Q: The target is a DUF2249 domain-containing protein from Halobacteria.

Its sequence is: MEPSMLDRTDAPTDRPTDHLDVRSLGPPEPLQRTLERLAELPDETVLLQRNDRVPRFLFPKLDDRGYAYETLERDDDVVTAIWKP

The starting minibinder is: SEANMSPAQRKVMALIKKHMPTIERAANEPEEADEGAMMIMDFLKDQLKKNPLKSPLAKKAKRLVKLFMKRKAKLEAKKAAAQ

The predicted pose of the binder on its target:
């Protein structure tokens, strides 16, 4: 149903997706859970993280690990697509 | 009290209760704040503005967050001037 979200990003649209909603968590758990999930996922899988704010402490960690990412701020949430280029 | 709080307010209040020692230490020793403390203080700065709480504990946390941000800014300016 949310296919338009990836279309609004540079994320690949032809790969499997996995979803992680961290809106119920407080720092530092959103960051920790996101990095743990990425370490478990196959390289071809795009992770969609759903948050209540822009996860700005996450971005340097993603850069260090070779991930591409793009964040979309929506009316009720913030979604970050994370993938291996 | 907690019974009449929104889900967002409950999250903020729970974080304050869980991390009050970290909040106090960060405000008192901002030069010692690690990344985890920075994330907590940054989250609280934003969330206490968006989701005001009236409890004495939340008001204390708000004061400590404001103190931390002021003192951290002074430390960064001092470091920049020394370079």
């Amino acid at each position: 149903m949310e296919p338009s979200m990836l279309d609004r990003t540079d994320a690949p649209t032809d790969r499997p997706t996995d979803h992680l909603d961290v809106r119920s968590l407080g720092p530092p758990e959103p960051l920790q859970r996101t990095l743990e999930r990425l370490a478990e996922l196959p390289d071809e899988t795009v992770l969609l993280q759903r948050n209540d704010r822009v996860p700005r402490f996450l971005f340097p960690k993603l850069d260090d690990r070779g991930y591409a990412y793009e964040t979309l701020e929506r009316d009720d949430d913030v979604v970050t697509a994370i993938w291996k280029p | 009290s907690e019974a009449n709080m929104s889900p967002a307010q409950r999250k903020v209040m729970a974080l304050i209760k869980k991390h009050m020692p970290t909040i106090e230490r960060a405000a008192n020793e901002p030069e010692e704040a690690d990344e985890g403390a920075m994330m907590i203080m940054d989250f609280l700065k934003d969330q206490l503005k968006k989701n005001p709480l009236k409890s004495p504990l939340a008001k204390k946390a708000k004061r400590l967050v404001k103190l931390f941000m002021k003192r951290k800014a002074k430390l960064e300016a001092k470091k920049a001037a020394a370079q």

A: Every structure and binding outcome here is computed rather than measured.

Q: Does the D42Q, F43D variant represent an improvement in binding to the target?

A: No, a predicted regression. In the binder's second helix, Asp42 forms salt bridges with target Arg53 and Arg56 and touches Phe57, while Phe43 rests against target Pro27 and Arg53. The variant has no reliable bound pose. Neutralizing the acid and removing the neighboring ring could both contribute.

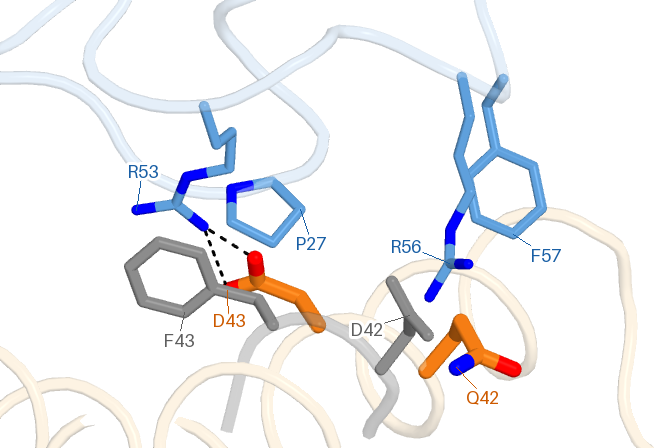
D42Q and F43D with target Pro27, Arg53, Arg56 and Phe57, showing old side chains in gray, new ones in orange and target residues in blue. Throughout, dashed lines are the polar contacts of just the one model drawn; a bond that most other predictions lack is treated as absent in the text.

Q: Is the I40F, D42Y variant predicted to improve on the incumbent, our best design so far?

A: No, it is a large step backward. Binder Ile40 originally lies against target Pro27, and Asp42 pairs with the target's arginines. With aromatic rings at both positions, the binder cannot be placed with confidence. Crowding and lost charge attraction are plausible causes.

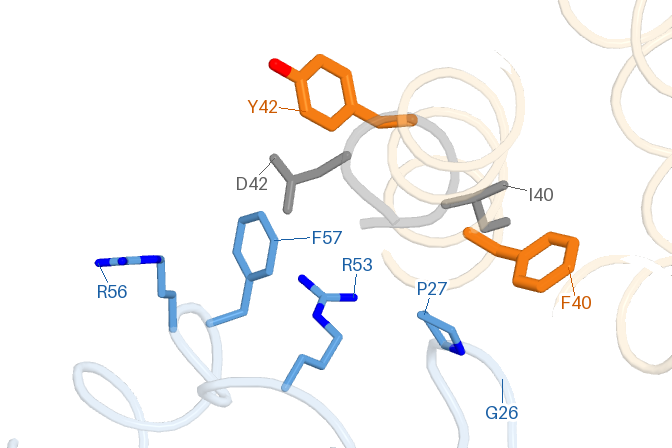
D42Y and I40F with target Gly26, Pro27, Arg53, Arg56 and Phe57.

Q: Is L15Y with M39E something I'd regret ordering, binding-wise?

A: No, it improves predicted binding and becomes the incumbent. In the binder's first helix, Tyr15 keeps leucine's contacts with target Gly26 and Pro27 and adds a hydrogen bond to the Pro27 backbone, which a leucine side chain cannot make. In the second helix, Glu39 touches target Pro27 and Phe57, where methionine touches Pro28, Leu31 and Phe57. The pair wins even though binder Lys11 loses its salt bridge to target Asp52 and its hydrogen bonds to the backbone of Arg23 and Leu25. Neither substitution can take the credit alone.

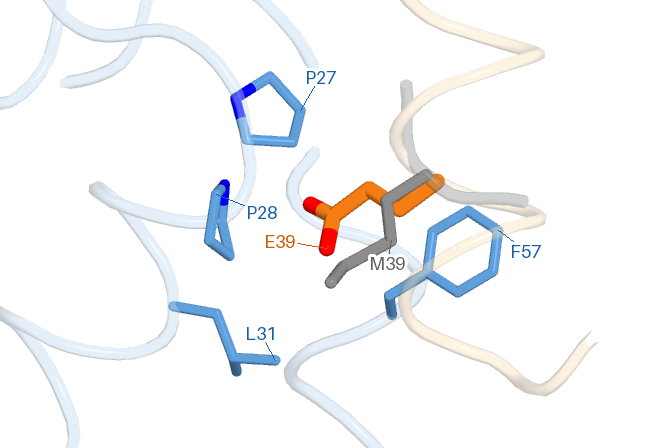
M39E with target Pro27, Pro28, Leu31 and Phe57.

Q: Does the E35V, F43L variant improve binding?

A: No, it is a large predicted regression. In the binder's second helix, Glu35 leans on target Phe57 and pairs with Lys61, while Phe43 covers target Gly26, Pro27 and Arg53. No dependable pose emerges for the variant. Valine cannot form the salt bridge and leucine lacks the flat ring, so either loss may matter.

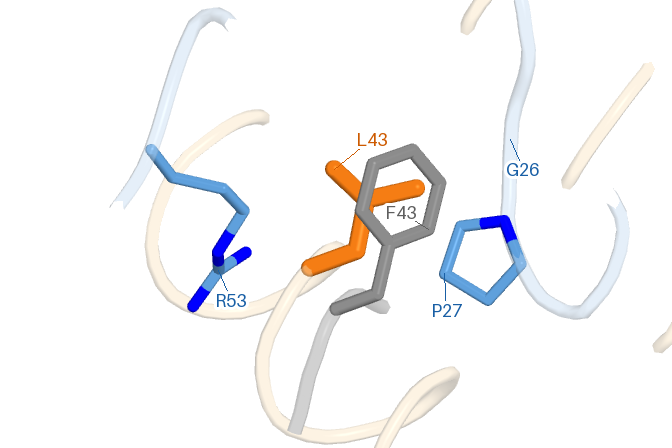
F43L with target Gly26, Pro27 and Arg53.

Q: Is K18D with E35Q predicted to beat the incumbent?

A: No, a step backward. Lys18, in the binder's first helix, only grazes target Glu29, and Asp18 makes no lasting contact. Binder Gln35 stays against target Phe57 and gains a hydrogen bond to its backbone, but gives up the salt bridge to Lys61. Losing touch with that lysine may hurt, as may putting an acid near target Glu29.

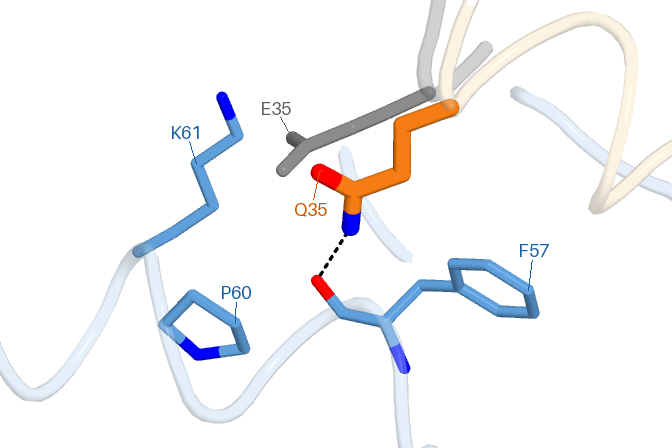
E35Q with target Phe57, Pro60 and Lys61.

Q: Would I regret ordering F43Y with Q47E?

A: No, modelled binding improves, and both substitutions carry forward. Binder Tyr43 preserves the ring's contacts with target Gly26, Pro27 and Arg53. A helical turn along, Gln47 has no stable partner, whereas Glu47 forms a salt bridge with target Arg53, and binder Asp46 now does too. Acids around this arginine plausibly outweigh the cost of bringing Glu47 near the target's negatively charged Asp52, though the tyrosine may also contribute.

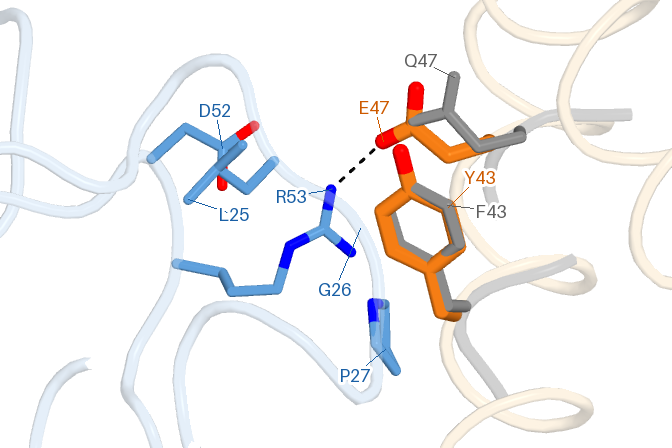
F43Y and Q47E with target Leu25, Gly26, Pro27, Asp52 and Arg53.

Q: Does the Y43R, E47D variant represent an improvement?

A: No, a severe predicted regression, with no trustworthy pose. The binder's Tyr43 and Glu47 both engage target Arg53 in the incumbent. Arginine in place of the ring could repel that residue, and the shorter aspartate may struggle to reach it.

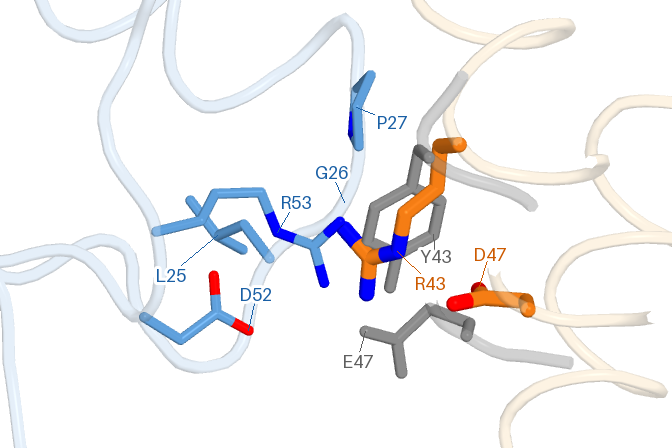
Y43R and E47D with target Leu25, Gly26, Pro27, Asp52 and Arg53.

Q: Is the E35A, E39L variant expected to improve on the incumbent?

A: No, it falls far behind, and its placement on the target is uncertain. Binder Glu35 and Glu39 both lie against target Phe57, with the former also pairing with Lys61 and the latter touching Pro27. Alanine offers much less reach, and branched leucine may fit poorly where a slender, flexible chain sits.

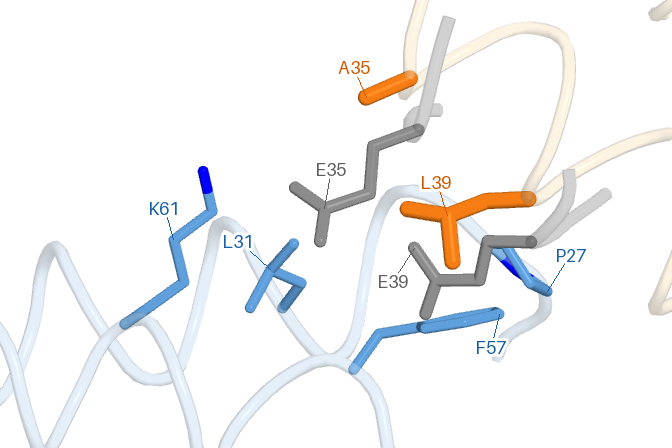
E39L and E35A with target Pro27, Leu31, Phe57 and Lys61.

Q: Is D46Q with E47N an order I'd regret?

A: Probably; predicted binding gets much worse. Both binder acids lose their salt bridges to target Arg53: Gln46 merely brushes it, and Asn47 has no persistent contact. This suggests that the patch needs negative charge, which neutral amides cannot supply despite their similar shapes.

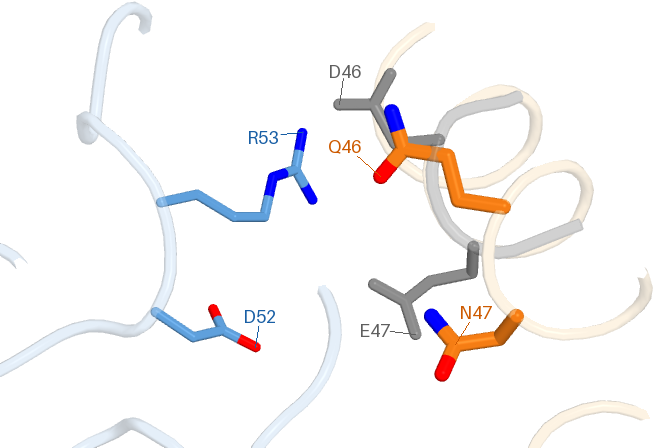
E47N and D46Q with target Asp52 and Arg53.

Q: Does the K11F, Y43N variant bind the target better?

A: No, it is a major computed regression. Binder Lys11 only skims target Arg23 and Ser24, while Tyr43 lies across target Gly26, Pro27 and Arg53. The variant has no convincing pose. Asparagine is probably too small to replace the ring, but the phenylalanine could also be harmful.

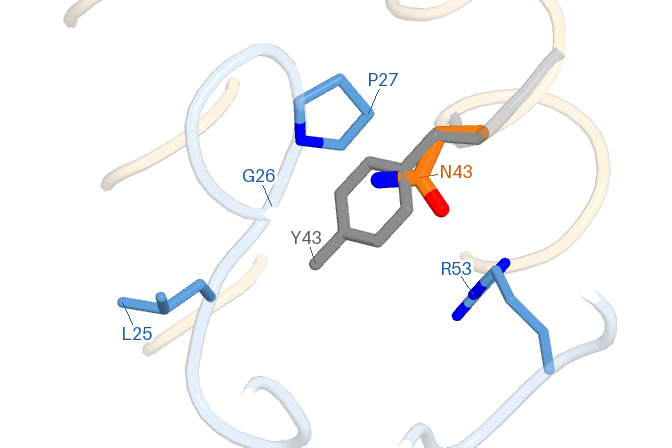
Y43N, laid onto the earlier design's pose, with target Leu25, Gly26, Pro27 and Arg53.

Q: Is Y15L with K50E predicted to be an improvement on the incumbent?

A: No, a long step backward. Binder Leu15 still meets target Gly26 and Pro27 but lacks tyrosine's hydrogen bond to the backbone. In the second helix, Lys50 sits near the like-charged target Arg53, yet Glu50 finds no partner. Elsewhere, binder Tyr43 leaves target Gly26, while binder Glu35 and Ile40 gain packing against target Lys61 and Pro28, respectively. The missing hydrogen bond is one possible cause, inseparable here from the charge reversal.

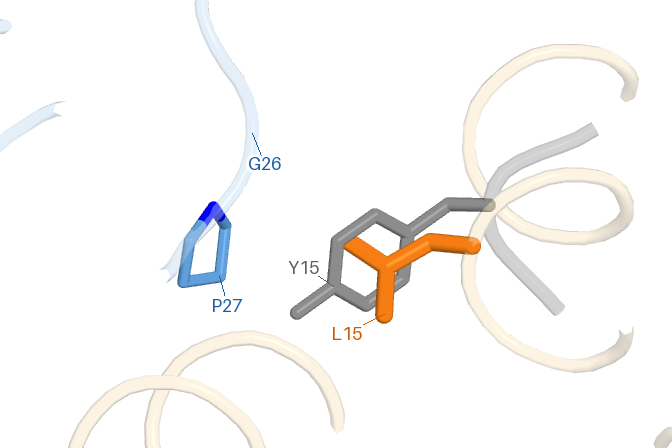
Y15L with target Gly26 and Pro27.

Q: Binding-wise, would I regret A14K with I40L?

A: Probably; binding is predicted to weaken. Position 14, in the binder's first helix, has no sustained target contact as alanine or lysine. Binder position 40 only grazes target Pro27 as either isoleucine or leucine. The contacts do not explain this loss.

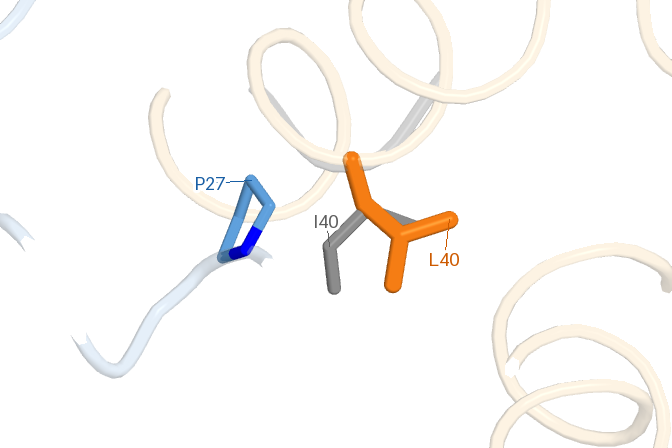
I40L with target Pro27.

Q: Does the M41A, K50E variant represent an improvement in binding?

A: No, a large predicted regression. Neither methionine nor alanine at binder position 41 holds on to the target, and Glu50 again removes a positive charge near target Arg53 without forming a contact. The interface offers no clear explanation. Met41 might support the binder's own fold, or K50E, shared with another poor variant, might be unfavorable near the binder's Asp46 and Glu47.

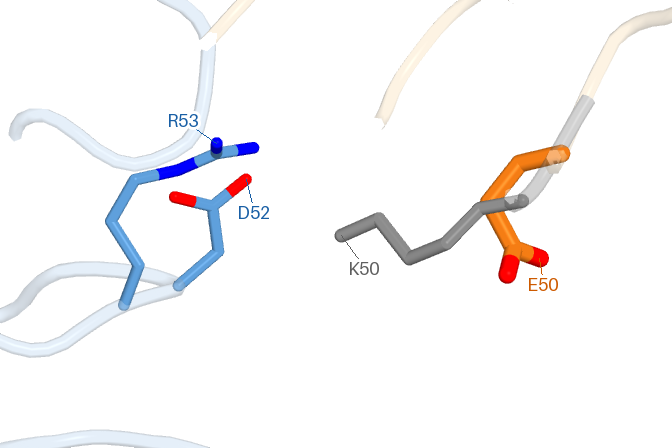
K50E with target Asp52 and Arg53.

Q: Is the D42W, Y43L variant predicted to outdo the incumbent?

A: No, it does far worse and yields no reliable pose. Tryptophan cannot reproduce binder Asp42's salt bridge to target Arg56, and leucine removes the ring lying on target Gly26, Pro27 and Arg53. This fits a preference for an acid beside an aromatic residue, without separating their contributions.

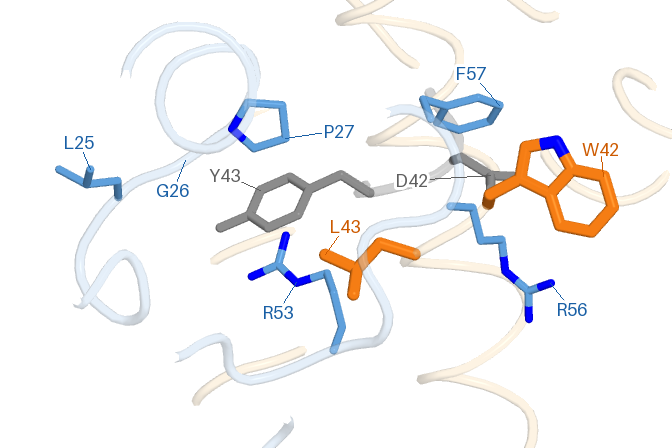
Y43L and D42W with target Leu25, Gly26, Pro27, Arg53, Arg56 and Phe57.

Q: Is D46S with E47P something I'd regret ordering?

A: Probably; modelled binding drops sharply. Neither Ser46 nor Pro47 on the binder keeps a steady contact, so their salt bridges to target Arg53 disappear. Proline also lacks the backbone hydrogen that helical bonding needs, and may distort the second helix.

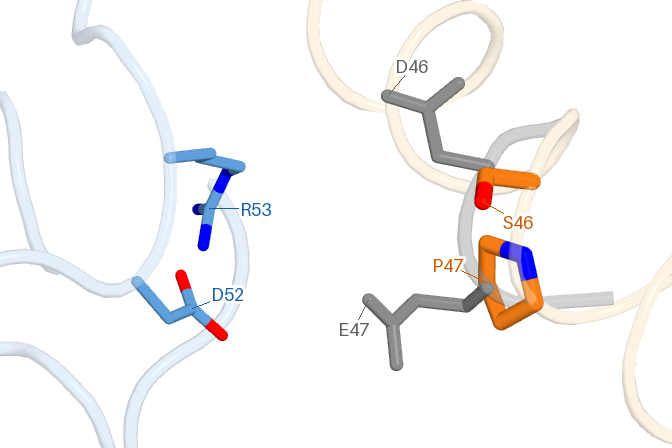
E47P and D46S with target Asp52 and Arg53.

Q: Does the H19W, M38I variant improve binding?

A: No; predicted binding is about the same, so the incumbent stays. His19, in the binder's first helix, lightly touches target Pro27 and Pro28, while Trp19 settles against Pro28. Binder Ile38 meets target Phe57 as methionine does. Both substitutions may be tolerated, or their effects may cancel.

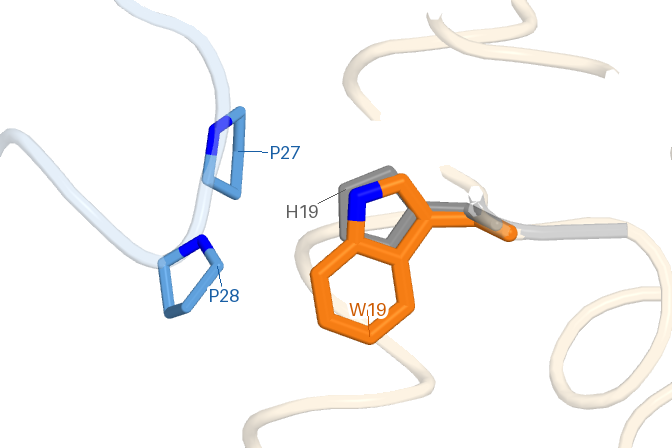
H19W with target Pro27 and Pro28.

Q: Is E35V with I40V expected to improve on the incumbent?

A: No, a step backward. Binder Val35 keeps contact with target Phe57 but loses the salt bridge to Lys61. Val40 only brushes target Pro27 and Pro28, much as isoleucine brushes Pro27, and binder Tyr43 slips off target Gly26. Valine may be too short at position 35 to span its patch.

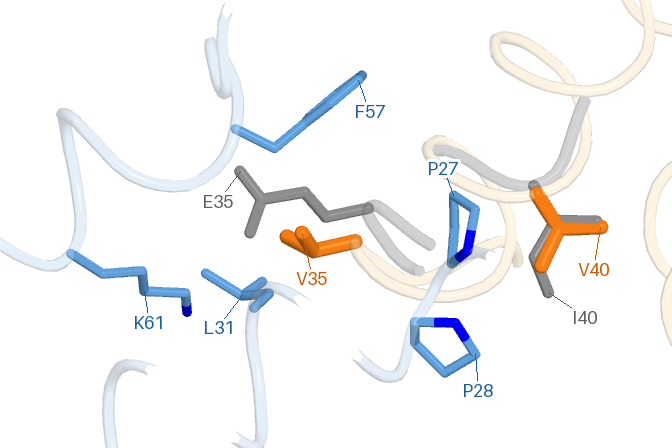
E35V and I40V with target Pro27, Pro28, Leu31, Phe57 and Lys61.

Q: Would I regret ordering E35Y with G36S?

A: No, it improves predicted binding and becomes the incumbent. Binder Tyr35 gives up the salt bridge but lies against target Leu31, Phe57 and Lys61, and hydrogen-bonds to the Phe57 backbone. Ser36 reaches target Pro28, where glycine has no stable contact. Binder Lys11 regains its hydrogen bond to the target's Arg23 backbone, and Ile40 meets target Pro28. Binder Tyr43 loses target Gly26, while Glu47 no longer sits close to target Asp52. Broader packing plausibly makes up for the lost charge pair, although the gain belongs to both substitutions together.

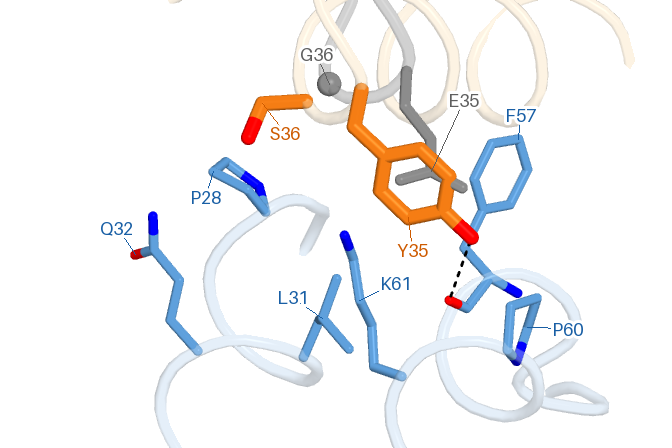
E35Y and G36S with target Pro28, Leu31, Gln32, Phe57, Pro60 and Lys61.

Q: Which design is best overall?

A: The one carrying L15Y, E35Y, G36S, M39E, F43Y and Q47E. It is predicted to bind far better than the start, with a confidently modelled interface.

Its sequence is: SEANMSPAQRKVMAYIKKHMPTIERAANEPEEADYSAMEIMDYLKDELKKNPLKSPLAKKAKRLVKLFMKRKAKLEAKKAAAQ

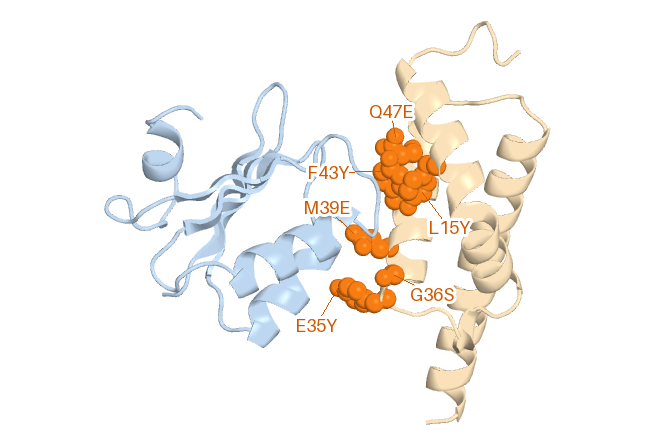
The whole final complex, with the target in pale blue, the binder in pale orange and side chains that differ from the start as orange spheres.

Q: What does this target want from a binder?

A: The predictions favor covering the target's loop from Gly26 to Pro28. Binder Tyr15 and Tyr43 supply rings, which generally suit proline's nonpolar surface, and Ser36, Glu39 and Ile40 fill in around them. Binder Tyr15 and Lys11 also hydrogen-bond to the target backbone, at Pro27 and Arg23 respectively.

Around target Phe57, they favor a side chain at binder position 35 that also reaches target Lys61, with tyrosine doing best in the company of Ser36. Facing target Arg53 and Arg56, they favor acids at binder positions 42, 46 and 47. In the final model, Asp42 and Asp46 both pair with Arg56, while the salt bridges to Arg53 appear in earlier designs.

They disfavor variants that neutralize those acids, remove the ring at position 43, shrink position 35, return Tyr15 to leucine or include K50E. Because the substitutions all come in pairs, each single-position preference remains an inference.